Mutations in a nanobody against 50S ribosomal protein L29

Target, 50S ribosomal protein L29 from Bacillota: MPDFTSEELSEAHRALLSTLHKCEKIDATKLGKSQQTLLERRIAALKVALTLIEKEQGQKEPGE

Starting nanobody, numbered sequentially like the target: QVQLVETGGGLVQPGGSLRLSCTASGFNFGTGYVTWYRQAPGKQRELVAVIFTRDGWTNYTDSVRGRFTISRDNTKNMVYLQMNSLKPEDTAVYYCNVELSNSWGQGTQVTVSS

This is the structural model for those sequences.
Amino acid sequence: MPDFTSEELSEAHRALLSTLHKCEKIDATKLGKSQQTLLERRIAALKVALTLIEKEQGQKEPGE
Amino acid sequence: QVQLVETGGGLVQPGGSLRLSCTASGFNFGTGYVTWYRQAPGKQRELVAVIFTRDGWTNYTDSVRGRFTISRDNTKNMVYLQMNSLKPEDTAVYYCNVELSNSWGQGTQVTVSS
Repeated sequence: MPDFTSEELSEAHRALLSTLHKCEKIDATKLGKSQQTLLERRIAALKVALTLIEKEQGQKEPGE
Repeated sequence: QVQLVETGGGLVQPGGSLRLSCTASGFNFGTGYVTWYRQAPGKQRELVAVIFTRDGWTNYTDSVRGRFTISRDNTKNMVYLQMNSLKPEDTAVYYCNVELSNSWGQGTQVTVSS
């Protein structure tokens, strides 16, 4: 697997987590059906990505 | 500042069960996500289970899938890890964490020994 630095993973986590929280604040009832589907897929993708980053990054000592 | 407290660990025989609890001050479990980790002596800490608390989506590492269940009770601001069919390789200190923060509790020891 390609190696990423701890800093790269931390920055990716910060950005994706911020994006997830913004997506969760969107009022889906004001969206058309196709827009709702795209939002749902984006949220699902963000959850997967955050979980994968946590699997990689969470194996390290706190404070690294 | 978030502070995390893990409880519920203990000594059990193989095949036994334990329920771990995670509580936090300074964080509302109604949104975001919570992860259980474990760390055995001399090994790296590994992800065990994650729950995204708003909609209850969960995922697990393969070695515990089907045996462990992560859940939440947003009214009590608690997250749980139900561990069934425990094996000696599950022996570790278990930690919860919120969104991979730098705030870690002391953890709770789980020991599975015949």

All structures and effects described here were computed, and none was measured.

Mutant 1. The first template was the starting nanobody, whose CDR2 residue V50 only grazed target T51. Under V50→N, the predicted interface became much weaker. No reliable pose emerged, so contacts could not explain the loss. In this template, the polar amide may have been partly buried without well-placed hydrogen-bond partners.

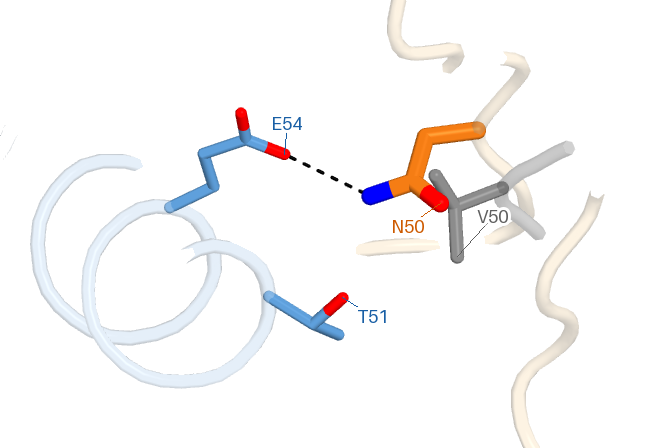
V50→N near target T51 and E54, with the old side chain in gray, the new one in orange and target residues in blue. These views use one predicted model apiece and draw its polar contacts as dashes; only those that persist from model to model count as bonds in the text.

Mutant 2. E99→D + N102→D altered CDR3, where E99 lay against target L17 and hydrogen-bonded to H21, while N102 had no lasting contact. The pair was a predicted loss for binding. The pose was uncertain, and the effects of shortening one side chain and charging the other could not be separated.

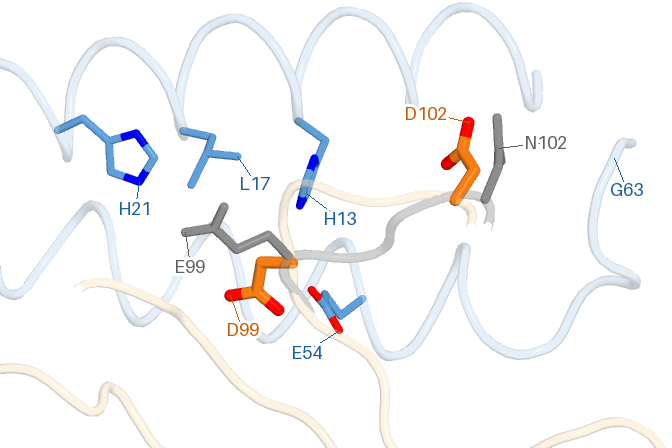
E99→D + N102→D overlaid on the template's pose, with target H13, L17, H21 and E54.

Mutant 3. F52 in CDR2 rested on target L20, L50 and K47. Engineered into the template, F52→D was predicted to loosen binding greatly. No dependable pose was found. A small carboxylate was probably a poor substitute for a ring covering leucines and the hydrocarbon stem of a lysine.

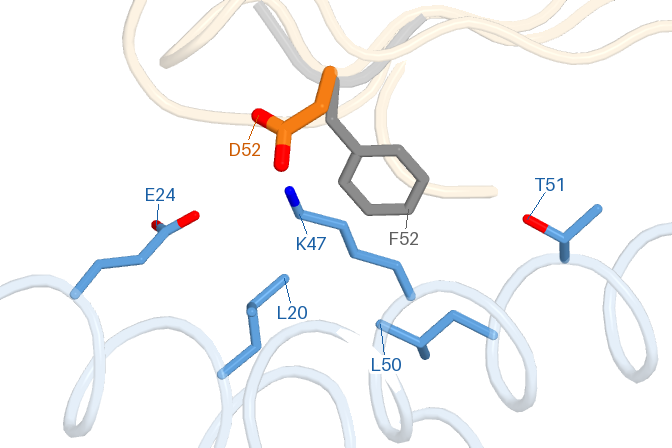
F52→D overlaid on the template's pose, with target L20, K47 and L50.

Mutant 4. Y33 in CDR1 hydrogen-bonded to target H13 and E54 and packed against L17 and E54. Under Y33→F, the modelled interface was neither stronger nor weaker, and the template was retained. Lacking the hydroxyl, the ring contacted target L20, K47 and L50 instead. Binder R54 gained a salt bridge to E24, while Y37 and the L100 backbone lost hydrogen bonds to E54. Gains and losses apparently balanced.

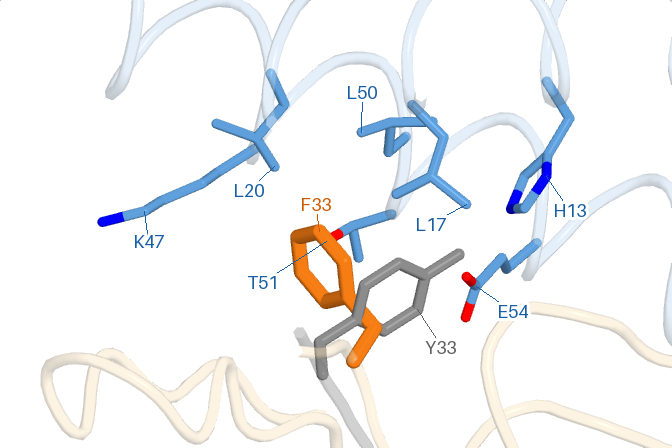
Y33→F among target H13, L17, L20, K47, L50 and E54.

Mutant 5. N28 in CDR1 made no persistent contact with the target. N28→D was predicted to be binding-neutral and was not kept. The aspartate also stayed clear of the target, probably too far away for its charge to matter, although binder Y33 picked up a contact with L50.

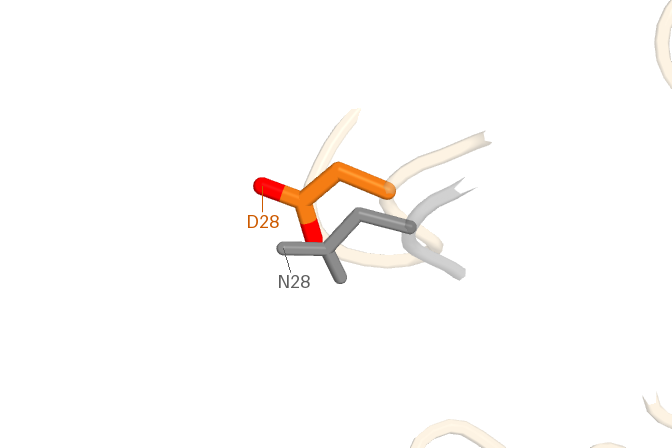
N28→D, with no target residue near enough to be drawn.

Mutant 6. E99→L replaced the CDR3 glutamate that touched target L17 and hydrogen-bonded to H21. The mutation was predicted to loosen binding severely. The complex could not be modelled with confidence. Despite the nearby target leucine, a bulky, wholly nonpolar side chain may have been ill suited to a site also bordered by H21 and E54.

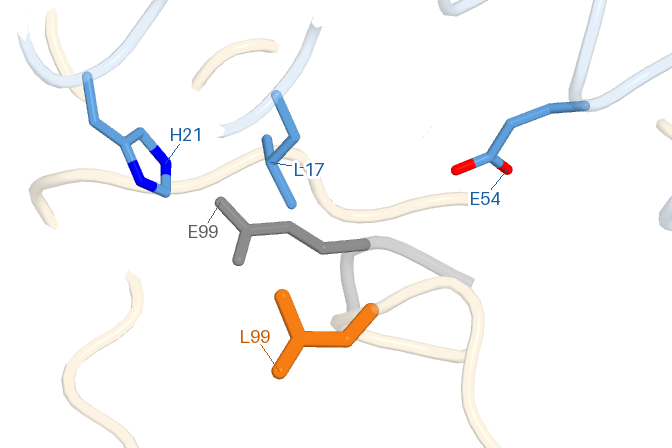
E99→L overlaid on the template's pose, with target L17, H21 and E54.

Mutant 7. F52→W + D55→G changed two CDR2 residues: F52 covered target L20, K47 and L50, and D55 formed a salt bridge with K47. Under the pair, the computed interface became far weaker. No credible pose remained. Crowding by the larger ring, removal of the salt bridge or added loop flexibility could each have contributed.

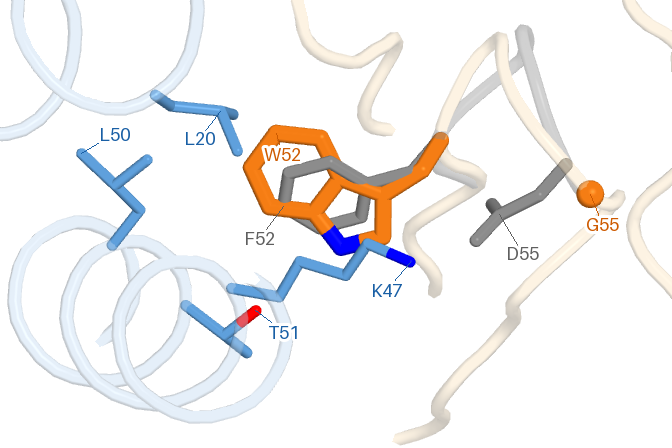
F52→W + D55→G overlaid on the template's pose, with target L20, K47 and L50.

Mutant 8. Y33→F + E99→S removed the groups that hydrogen-bonded to target H13 and E54 (from Y33) and H21 (from E99), changing two residues that touched L17. The combination was a predicted gain for binding and became the template. The pose shifted, and F33 packed against target L17, L20, K47, L50 and E54, while S99 only brushed H13, L17 and E54. Target H21 now contacted binder F52 and hydrogen-bonded to the T31 backbone. Since Y33→F alone had been neutral, the small serine probably made room for the ring to settle onto the target.

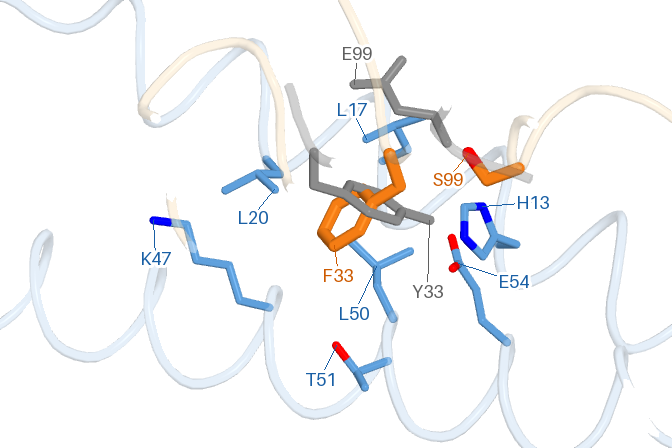
Y33→F + E99→S with target H13, L17, L20, K47, L50 and E54.

Mutant 9. In the new template, CDR2 residue R54 packed against target E24 and formed a salt bridge with it. R54→K was predicted to preserve binding and was not adopted. The lysine still touched E24 but made no salt bridge, suggesting that this ion pair contributed little.

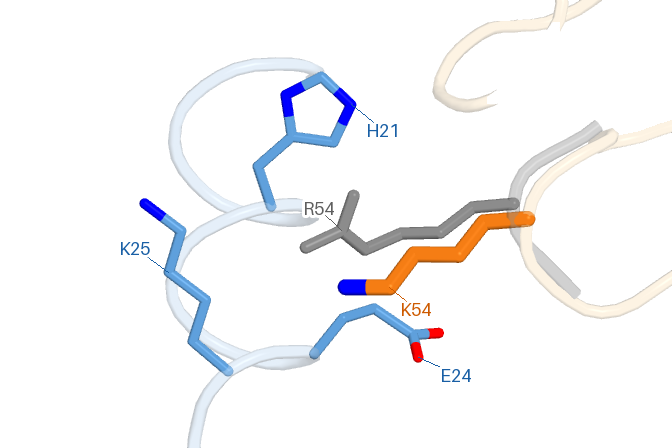
R54→K beside target H21, E24 and K25.

Mutant 10. W57 in CDR2 lay against target K47. Under W57→Y, the predicted interface became much weaker. The mutant had no trustworthy pose. The broad indole may have covered the lysine's hydrocarbon stem, or supported the loop, in a way that the smaller phenol could not.

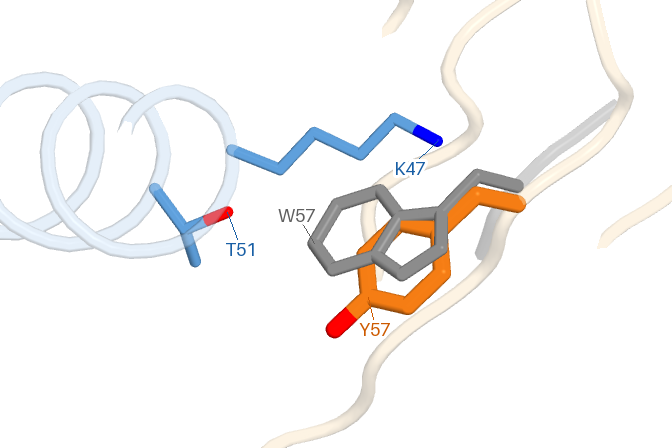
W57→Y beside target K47 and T51.

Mutant 11. F52→W + D55→T again altered CDR2. F52 now contacted target L20, H21 and K47, and D55 paired with K47 while lying close to the like-charged E24. The two mutations were a large predicted loss for binding, and the pose was unresolved. As in mutant 7, ring enlargement coincided with removal of the salt bridge, so neither could be singled out.

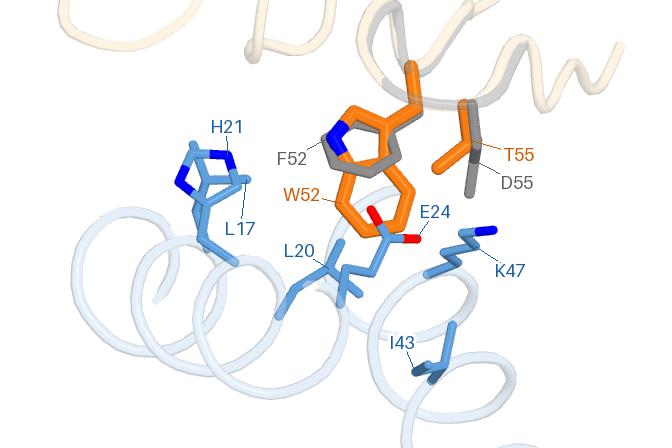
F52→W + D55→T overlaid on the template's pose, with target L20, H21, E24 and K47.

Mutant 12. F52→K replaced only the ring that contacted target L20, H21 and K47. Engineered into the template, it was predicted to loosen binding sharply. No reliable pose was obtained. Together with mutant 3, this suggested that the site needed nonpolar surface and accepted neither sign of charge.

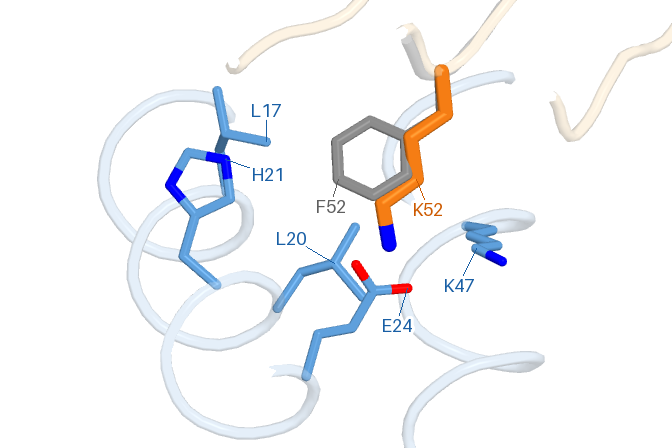
F52→K overlaid on the template's pose, with target L17, L20, H21, E24 and K47.

Mutant 13. F33→Y restored the hydroxyl to the CDR1 ring that packed against target L17, L20, K47, L50 and E54. Under this reversion, the modelled interface became weaker. Y33 regained hydrogen bonds to H13 and E54 but left L20 and K47. Binder T31 and F52 lost their contacts with H21, and T35 lost its hydrogen bond to E54. With serine at 99, the hydroxyl apparently held the ring in a less favorable position, so the gain in mutant 8 seemed to need both mutations.

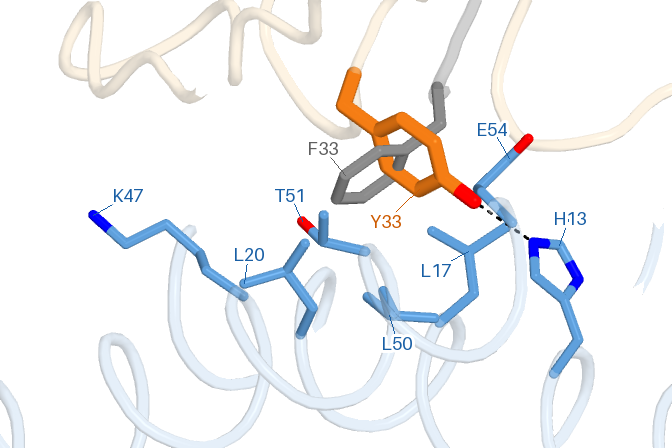
F33→Y among target H13, L17, L20, K47, L50 and E54.

Mutant 14. V50→N was tested in the template carrying F33 and S99, where V50 made only glancing contact with target T51 and E54. It was a large predicted gain for binding and was carried forward. N50 hydrogen-bonded to both T51 and E54, as an amide able to donate and accept can do. The same mutation had been strongly unfavorable in mutant 1, so the intervening shift in pose had probably brought these partners into suitable alignment.

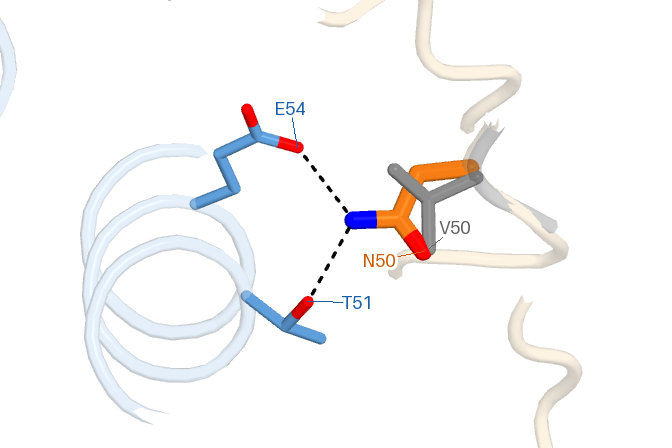
V50→N beside target T51 and E54.

Mutant 15. L100 in CDR3 packed against target H13, E54 and Q57. Engineered into the template, L100→D was predicted to tighten binding, and this mutant became the template. D100 itself only skimmed target S10 and R14, but binder S99 now packed against H13 and hydrogen-bonded to it, and framework Q44 reached Q59. A smaller, polar residue may have fitted these polar surroundings better than leucine.

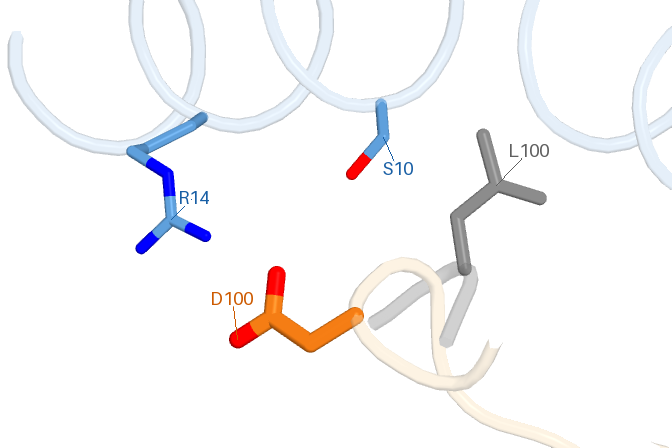
L100→D near target S10 and R14, with the previous binder overlaid on the new pose.

Mutant 16. F33 now spanned target H13, L17, L20, K47, L50 and E54. Under F33→L, the computed interface became far weaker. The leucine touched only E54, binder F52 exchanged L17 and H21 for L50, and S99 lost its hydrogen bond to H13. Hydrophobicity alone seemed insufficient without the length and flat face of the ring.

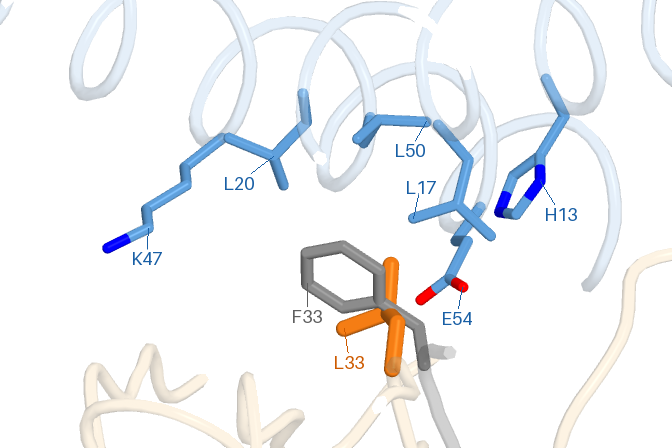
F33→L among target H13, L17, L20, K47, L50 and E54.

Mutant 17. D100→N removed the charge from the CDR3 residue that lightly touched target S10 and R14. It was predicted to be binding-neutral, and D100 was retained. N100 grazed R14 and L17, while binder S99 lost its contacts with H13 and its backbone hydrogen bond to Q57. The gain in mutant 15 therefore probably owed more to replacing leucine with a small polar residue than to attraction to R14 or the new S99 contacts.

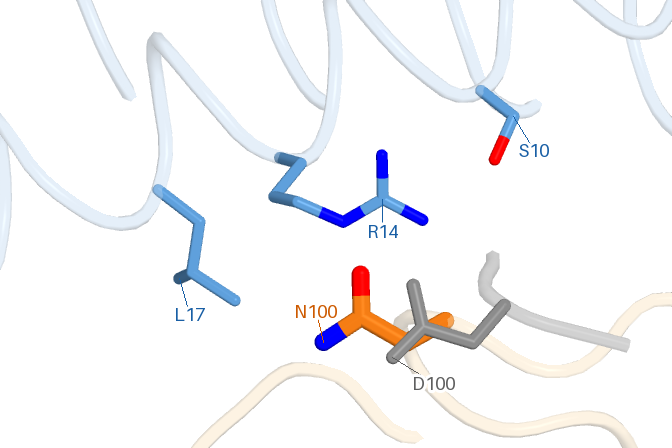
D100→N near target S10, R14 and L17.

Mutant 18. T31 in CDR1 hydrogen-bonded to target H21 through its backbone. Engineered into the template, T31→E was predicted to preserve binding and was not kept. E31 made the same bond, and binder D55 gained a contact with E24. The side chain probably mattered little because the main chain supplied the interaction.

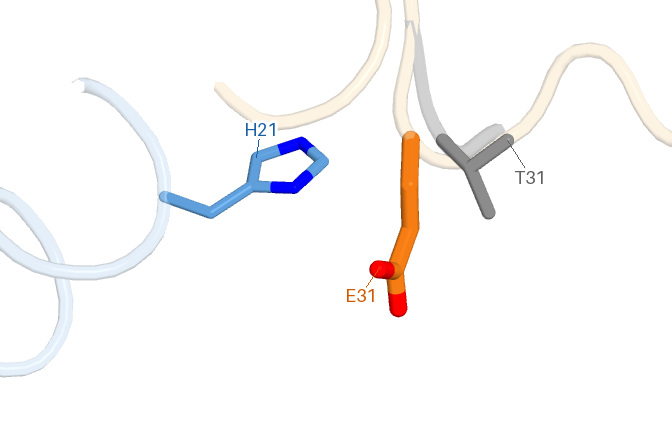
T31→E beside target H21.

Mutant 19. N28→D was repeated in the current template, where N28 still had no lasting target contact. The predicted interface became neither stronger nor weaker, and the template stood. Binder D55 again touched target E24, but D28 remained outside the interface, which probably explained the tolerance.

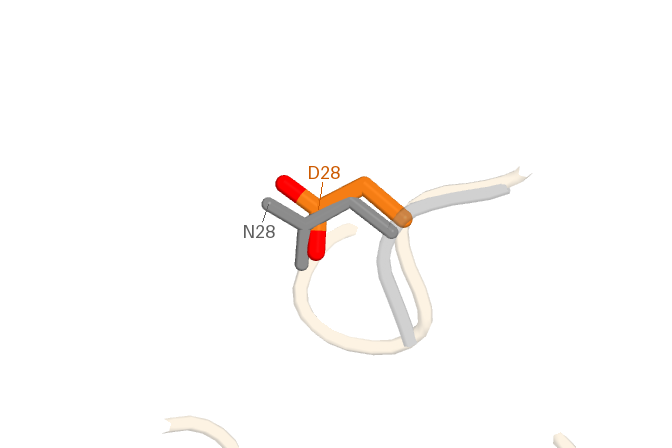
N28→D, with no target residue within drawing range.

The best design was mutant 15, carrying Y33→F + V50→N + E99→S + L100→D. Its interface was modelled with confidence, and its predicted binding was far better than that of the starting nanobody.

Final nanobody: QVQLVETGGGLVQPGGSLRLSCTASGFNFGTGFVTWYRQAPGKQRELVANIFTRDGWTNYTDSVRGRFTISRDNTKNMVYLQMNSLKPEDTAVYYCNVSDSNSWGQGTQVTVSS

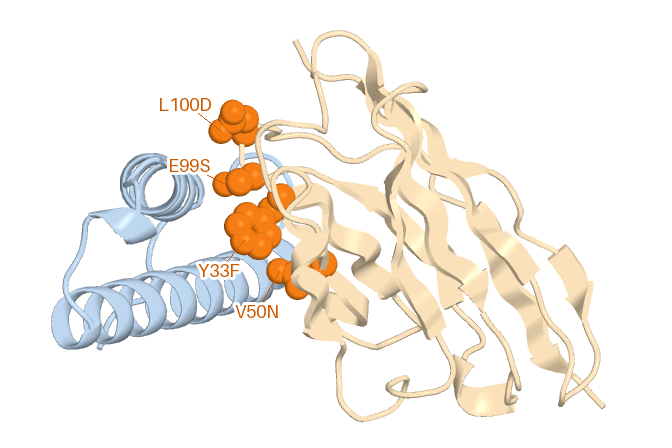
The final complex, with the target in pale blue, the binder in pale orange and side chains that differ from the start as orange spheres.

The predictions favored aromatic cover for the helical target surface around L17, L20, K47 and L50. Phenylalanines at binder positions 33 and 52 supplied it, with W57 against K47 and D55 forming a salt bridge to that lysine, although D55 was never changed alone. The adjacent polar surface favored hydrogen-bonding side chains: N50 for target T51 and E54, and T35 for E54. In CDR3, small polar residues were preferred, with serine at 99 and aspartate or asparagine at 100. Framework residues Y37, Q44, R45, L47 and W104 extended the interface along target E54 to P62 but were not varied.

The predictions argued against charge at binder position 52, leucine at 33, 99 or 100, tyrosine at 57, and tryptophan at 52 combined with loss of D55. Positions 28, 31 and 54 tolerated the substitutions tried. Two preferences depended on context: phenylalanine surpassed tyrosine at 33 only alongside S99, and asparagine at 50 was favored only once F33 and S99 were in place.